Scientist: How does a binder cover hydrophobic side chains while satisfying the charged ones around them? That is the problem at this site on the protein component of bacterial ribonuclease P.

The target is: MRKPREFHRVYAEGKRFEGRLMTVFIMPSATGFQRLGITASKKAIGNAVQRNRAKRLLRETFRLSKAKLNELETKFDWVLNARRNLLRVKLEQPLKEFRQIVERVKIFELKIKQGEENVKAEAK

The starting minibinder is: SFEDLQIFFFAARLAGRVRNSREFVRKFPRALRRANRDRARRGLPPITPPFGKQADDEEALAQ

The two are predicted to dock like this:
Amino acid sequence: MRKPREFHRVYAEGKRFEGRLMTVFIMPSATGFQRLGITASKKAIGNAVQRNRAKRLLRETFRLSKAKLNELETKFDWVLNARRNLLRVKLEQPLKEFRQIVERVKIFELKIKQGEENVKAEAK
Amino acid sequence: SFEDLQIFFFAARLAGRVRNSREFVRKFPRALRRANRDRARRGLPPITPPFGKQADDEEALAQ
Repeated sequence: MRKPREFHRVYAEGKRFEGRLMTVFIMPSATGFQRLGITASKKAIGNAVQRNRAKRLLRETFRLSKAKLNELETKFDWVLNARRNLLRVKLEQPLKEFRQIVERVKIFELKIKQGEENVKAEAK
Repeated sequence: SFEDLQIFFFAARLAGRVRNSREFVRKFPRALRRANRDRARRGLPPITPPFGKQADDEEALAQ
């Protein structure tokens, strides 16, 4: 996810999932792919070196979770927002946390599929 | 609840019925009214688009 406009839409409109090391936002994607955006603010994380390290950890976390992400039927745009505790850990911890968040997204996806009947009913 | 409204919004988004939360509330006002009636009973402010920030209100009250 390369454009600031697409990033801001996910952040403004998306479903939020909180973790200790990251906050995750999702929106349905118009593409055929799971797409990634990463944020690491100066206020939350610090200087450019710290922000780049946080971003590398989250980028790697997403890349290594491809098998888990492929379990989802829906393609989402994902925004991963680095939290300060991410600076204190190695890849194992954010990897575990993100995979737990993907499980919560799977549960949410099931609810979306059940809710499609409500969309038809409300159109009346 | 706010989560129920988000589920409906995502379902409508995936069905191609809406592009954003403002279009959603325009096309599905009864869903918004139901959610806001629920929130009024719980002492929560009404939901307004964009929806991304509203989950915090419910989580704050639960704690």

Colleague: Its first helix lays Ile7 and Phe10 against the target's Phe108. All structures and binding effects here, however plausible, are computed rather than measured.

Scientist: Would the binder replacements Q6M and D56L count as affinity-maturing?

Colleague: No, they erode predicted affinity, so the start remains the running best. Met6 touches the target's Lys15 as glutamine does, but Leu56 gives up a salt bridge to target Arg16, plausibly the costlier change.

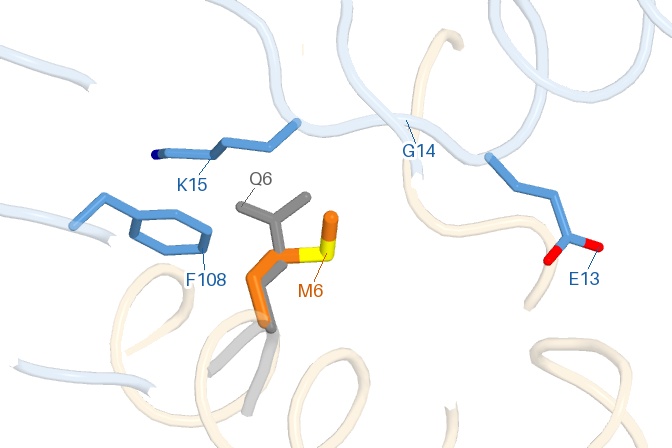
Q6M near target Glu13, Gly14, Lys15 and Phe108, with the old side chain gray, the new orange and target residues blue. Throughout, dashed lines are the polar contacts of just the one model drawn; only those that persist from model to model count as bonds in the text.

Scientist: Does L14N with F28Y weaken binding?

Colleague: No, it strengthens predicted binding, and both carry forward. Asn14 stays against the target's Pro28 and trades contact with Thr74 for a hydrogen bond to Glu116. Tyr28 only grazes target Val119 and Glu122, though neither replacement can be credited alone.

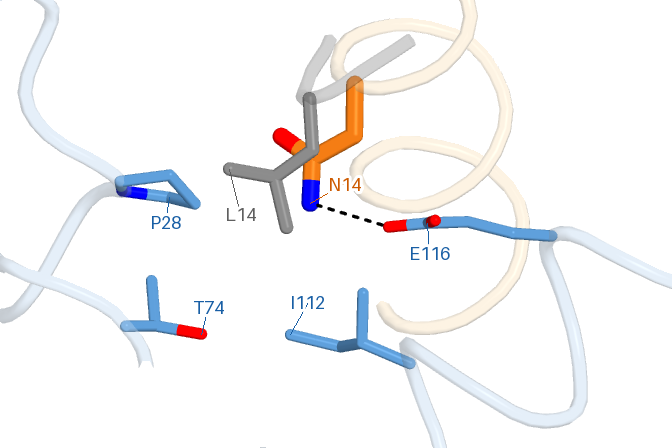
L14N among target Pro28, Thr74, Ile112 and Glu116.

Scientist: With F8L and N14L, would the complex be more or less stable?

Colleague: More stable in the prediction, making this the running best. Leu8 reaches the target's Asn118, Val119 and Glu122, where phenylalanine meets only Val119, so it may fit that helix better. The restored Leu14 exchanges the bond to target Glu116 for contact with Thr74.

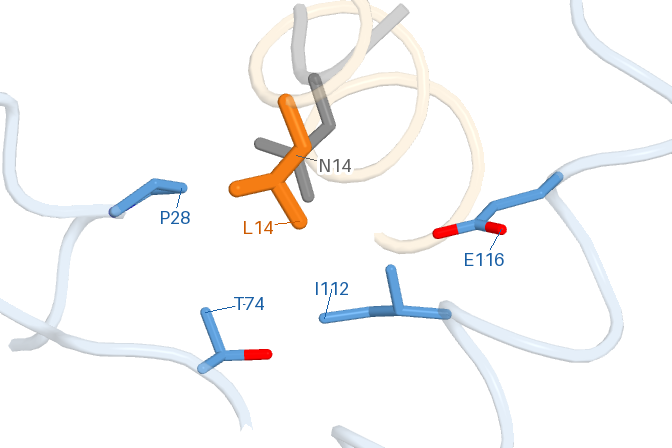
N14L among target Pro28, Thr74, Ile112 and Glu116.

Scientist: Are A11R and R13M tolerated without loss of affinity?

Colleague: Yes, predicted affinity is about unchanged, but neither is kept. Arg11 leaves the target's Glu116 to hydrogen-bond with the backbone of Lys111 and Ile112. Met13 lies against target Met27 and Pro28 as arginine does. Losses elsewhere may offset the new bonds.

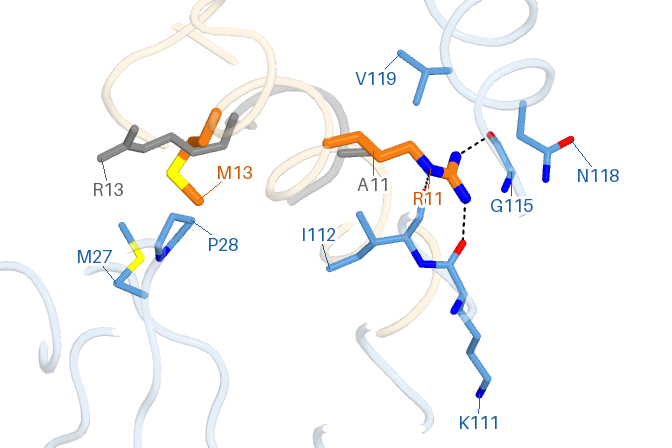
A11R and R13M with target Met27, Pro28, Lys111 and Ile112.

Scientist: Would L8R with S21H mature affinity?

Colleague: No, computed affinity falls, and both are dropped. Arg8 gains a salt bridge to the target's Glu122 but loses leucine's packing against Asn118 and Val119, perhaps a poor exchange. His21, like serine, hydrogen-bonds to target Glu13.

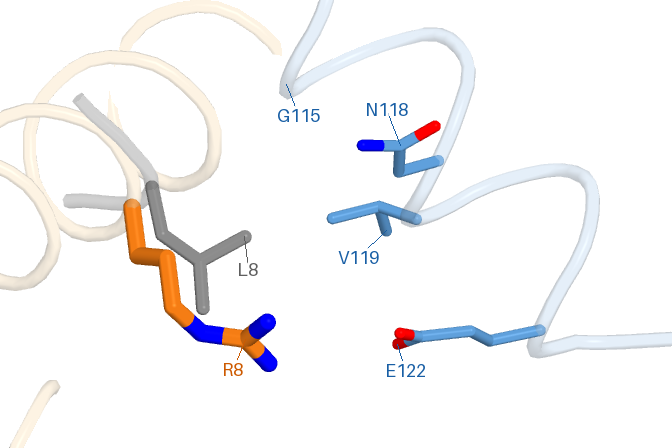
L8R beside target Asn118, Val119 and Glu122.

Scientist: Do A31R and G52M weaken binding?

Colleague: No, modelled binding strengthens, and this candidate becomes the running best. Met52 replaces glycine's backbone hydrogen bond to the target's Ala12 with packing across Glu13, Gly14 and Lys15. That extra burial may help, though the replacements aren't separated. Binder residue 31 only brushes target Glu122 either way.

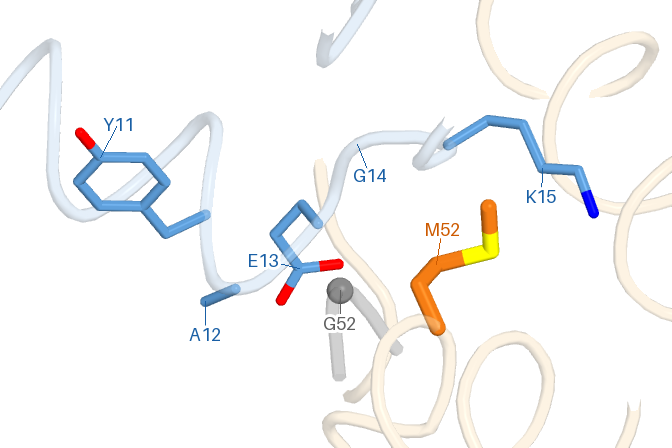
G52M beside target Ala12, Glu13, Gly14 and Lys15.

Scientist: If L14S and S21Y went in, would the complex be more or less stable?

Colleague: Far less stable, by prediction, so neither stays. Ser14 bonds to the target's Glu116 but abandons Pro28 and Thr74, while Tyr21 loses serine's hydrogen bonds to target Glu13. The binder shifts, and its Leu8 comes off the target helix.

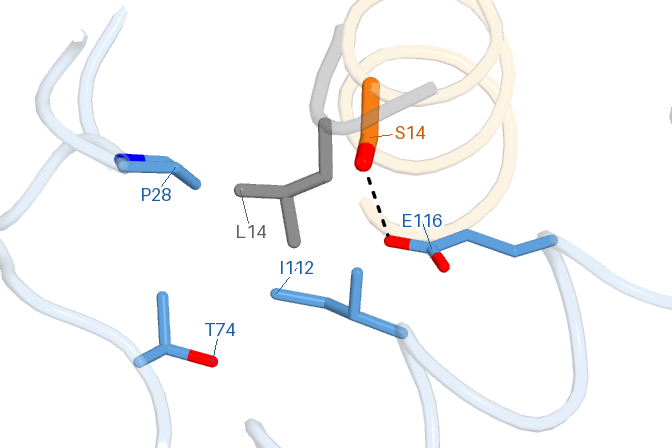
L14S among target Pro28, Thr74, Ile112 and Glu116.

Scientist: Is Q6M with N20S tolerated?

Colleague: No, expected binding is far worse, and the pair is discarded. In the running best, Gln6 hydrogen-bonds to the target's Lys15 and Asn20 hardly meets target Glu13. The candidate cannot be placed reliably, so contacts can't explain the loss.

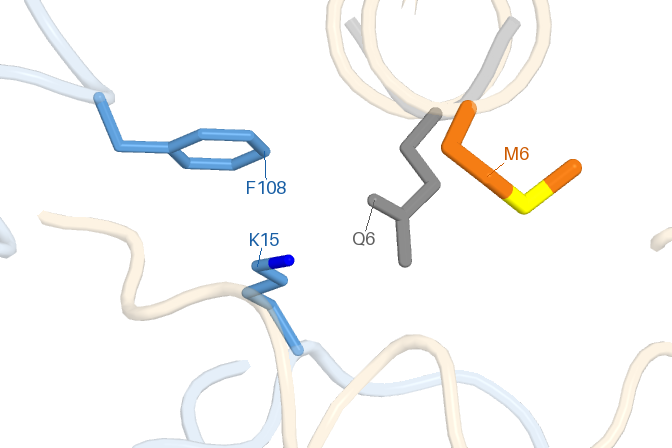
Q6M laid onto the earlier design's pose, near target Lys15 and Phe108.

Scientist: Would Q6F with L14Q be affinity-maturing?

Colleague: No, predicted affinity erodes sharply, and the running best stands. Phe6 rests against the target's Lys15 and Phe108 but cannot supply glutamine's hydrogen bond. Gln14 only skims target Pro28 and Thr74, where leucine packs. Either loss could matter.

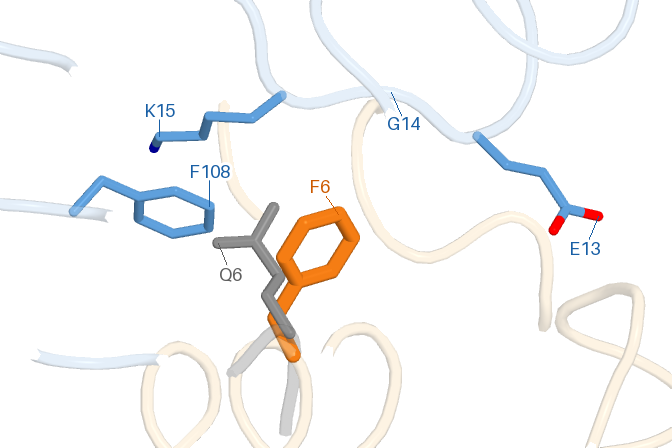
Q6F near target Glu13, Gly14, Lys15 and Phe108.

Scientist: Do I7F and A11V weaken binding?

Colleague: Yes, greatly in the prediction, and neither is retained. Ile7 normally nestles against the target's Phe108, Lys111 and Ile112, and Ala11 against target Glu116. Crowding is conceivable, but no trustworthy arrangement emerges to show it.

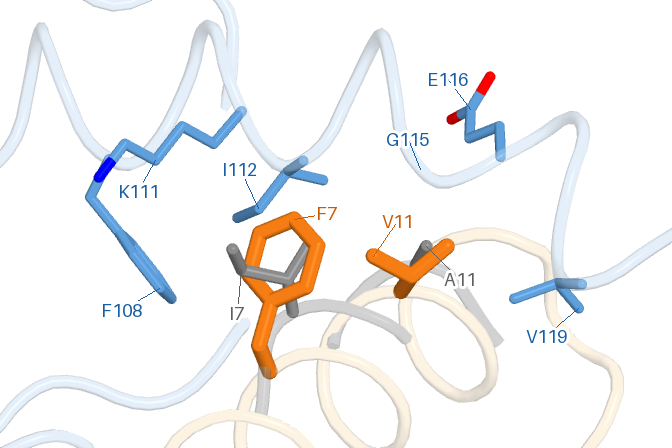
I7F and A11V with target Phe108, Lys111, Ile112 and Glu116.

Scientist: Would Q6W and M52N make the complex more or less stable?

Colleague: Much less stable, as modelled, so both are set aside. Trp6 adds contact with the target's Gly14 and Phe108 but lacks the hydrogen bond to Lys15. Asn52 swaps methionine's packing for bonds to the backbone of target Tyr11 and Ala12. The gains apparently don't compensate.

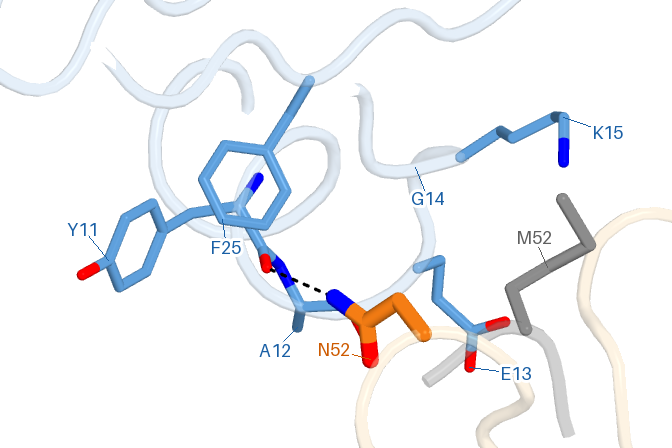
M52N beside target Tyr11, Ala12, Glu13, Gly14 and Lys15.

Scientist: Can the binder take L14V and R30T without losing affinity?

Colleague: No, much predicted affinity is lost, and neither is kept. The shorter Val14 holds the target's Pro28 but meets Glu116 instead of Thr74. Thr30 loses arginine's packing and hydrogen bond with target Lys124 and finds no lasting partner.

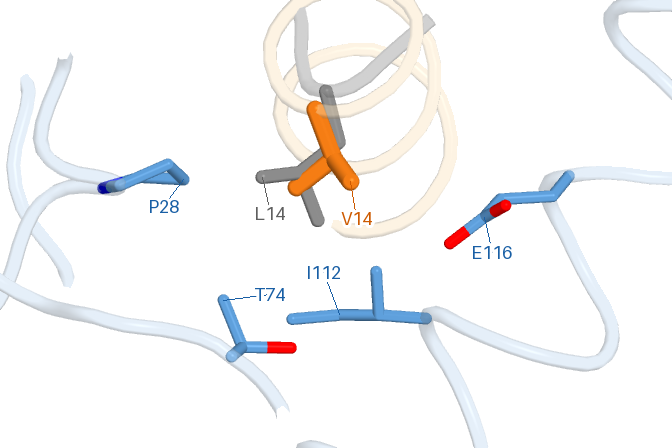
L14V among target Pro28, Thr74, Ile112 and Glu116.

Scientist: Would L14V mature affinity alongside M52Y?

Colleague: No, computed affinity drops steeply, leaving the running best unchanged. Val14 again misses the target's Thr74, and Tyr52 touches target Ala12 instead of Glu13 through Lys15. Both Val14 candidates also loosen the binder's Leu8, which casts suspicion on valine without isolating it.

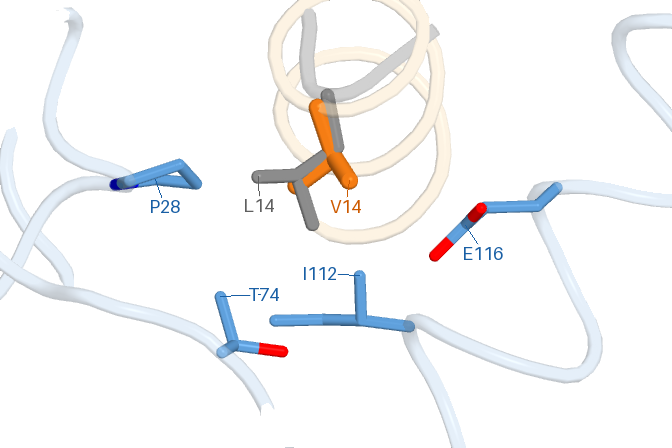
L14V beside target Pro28, Thr74, Ile112 and Glu116.

Scientist: Does A11L with S21Y weaken binding?

Colleague: Yes, predicted binding is far weaker, and both are dropped. Leu11 adds contact with the target's Ile112, but Tyr21 loses serine's side-chain bond to target Glu13, keeping the backbone one. The binder shifts, as in the earlier Tyr21 candidate, suggesting the ring fits poorly.

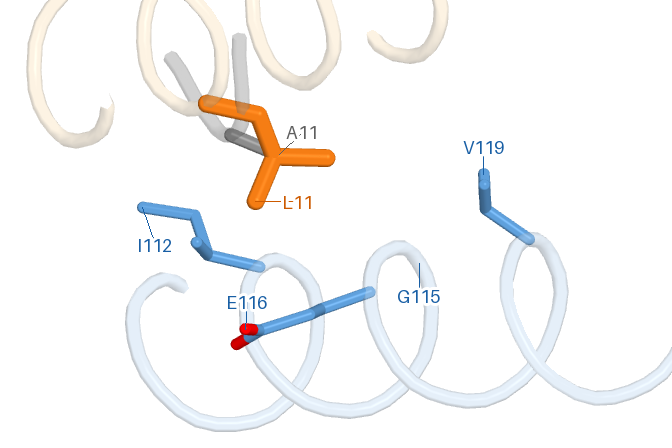
A11L among target Ile112, Gly115, Glu116 and Val119.

Scientist: With S21R and P29Y, is the complex more or less stable?

Colleague: Far less stable in the model, so neither carries forward. Despite its complementary charge, Arg21 forms no salt bridge with the target's Glu13 and loses serine's side-chain bond. Tyr29 gives up proline's contact with target Lys124, and the binder moves again.

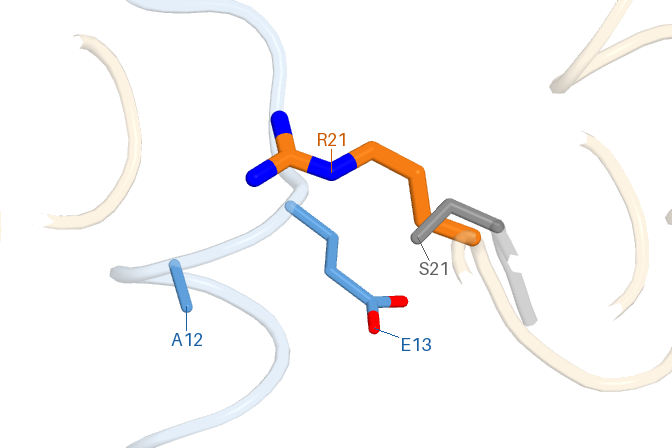
S21R beside target Ala12 and Glu13.

Scientist: Are L8R and F10L tolerated?

Colleague: No, expected affinity falls heavily, and the candidate is rejected. Arg8 loses leucine's hold on the target helix. Leu10 keeps the target's Met27, Pro28, Phe108 and Ile112 but no longer reaches Gly14, Lys15 or Ile26. Reduced packing at either position could be responsible.

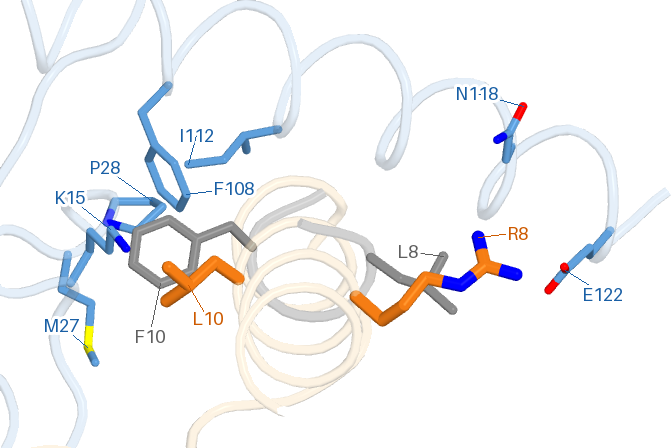
F10L and L8R with target Met27, Pro28, Phe108, Ile112, Asn118 and Glu122.

Scientist: Which design is best overall?

Colleague: The one carrying F8L, F28Y, A31R and G52M. It is predicted to bind far better than the start, with a confidently modelled interface.

Its sequence is: SFEDLQILFFAARLAGRVRNSREFVRKYPRRLRRANRDRARRGLPPITPPFMKQADDEEALAQ

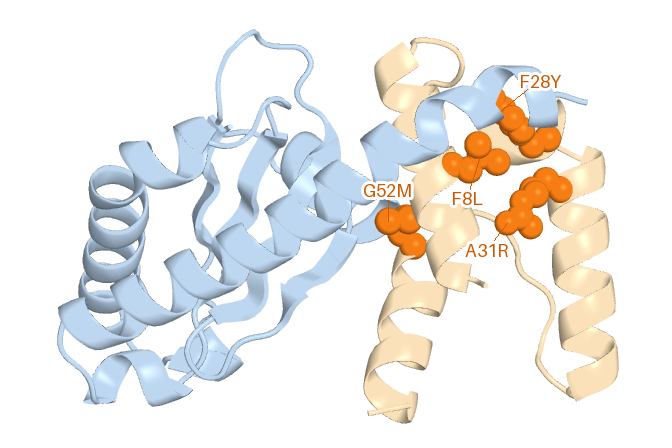
The final complex, with the target pale blue, the binder pale orange and side chains that differ from the start as orange spheres.

Scientist: What does this target want from a binder?

Colleague: The predictions favor a hydrophobic face on the binder's first helix: Ile7 against target Phe108 and Ile112, aromatic Phe10 spanning the target's strands and helix, Leu8 on target Val119, and Leu14 on target Pro28 and Thr74. Asparagine at binder position 14 also appears in an improved candidate. Flexible Met52 seems suited to covering target Glu13 through Lys15.

Around that face, they favor polar partners: Gln6 for target Lys15, small Ser21 for target Glu13, Arg30 for target Lys124, and acidic residues near target Lys15 and Arg16. They disfavor bulk at binder position 21, hydrophobic replacements at 6, arginine at 8, and serine, glutamine or valine at 14. Because the replacements come in pairs, each preference remains an inference.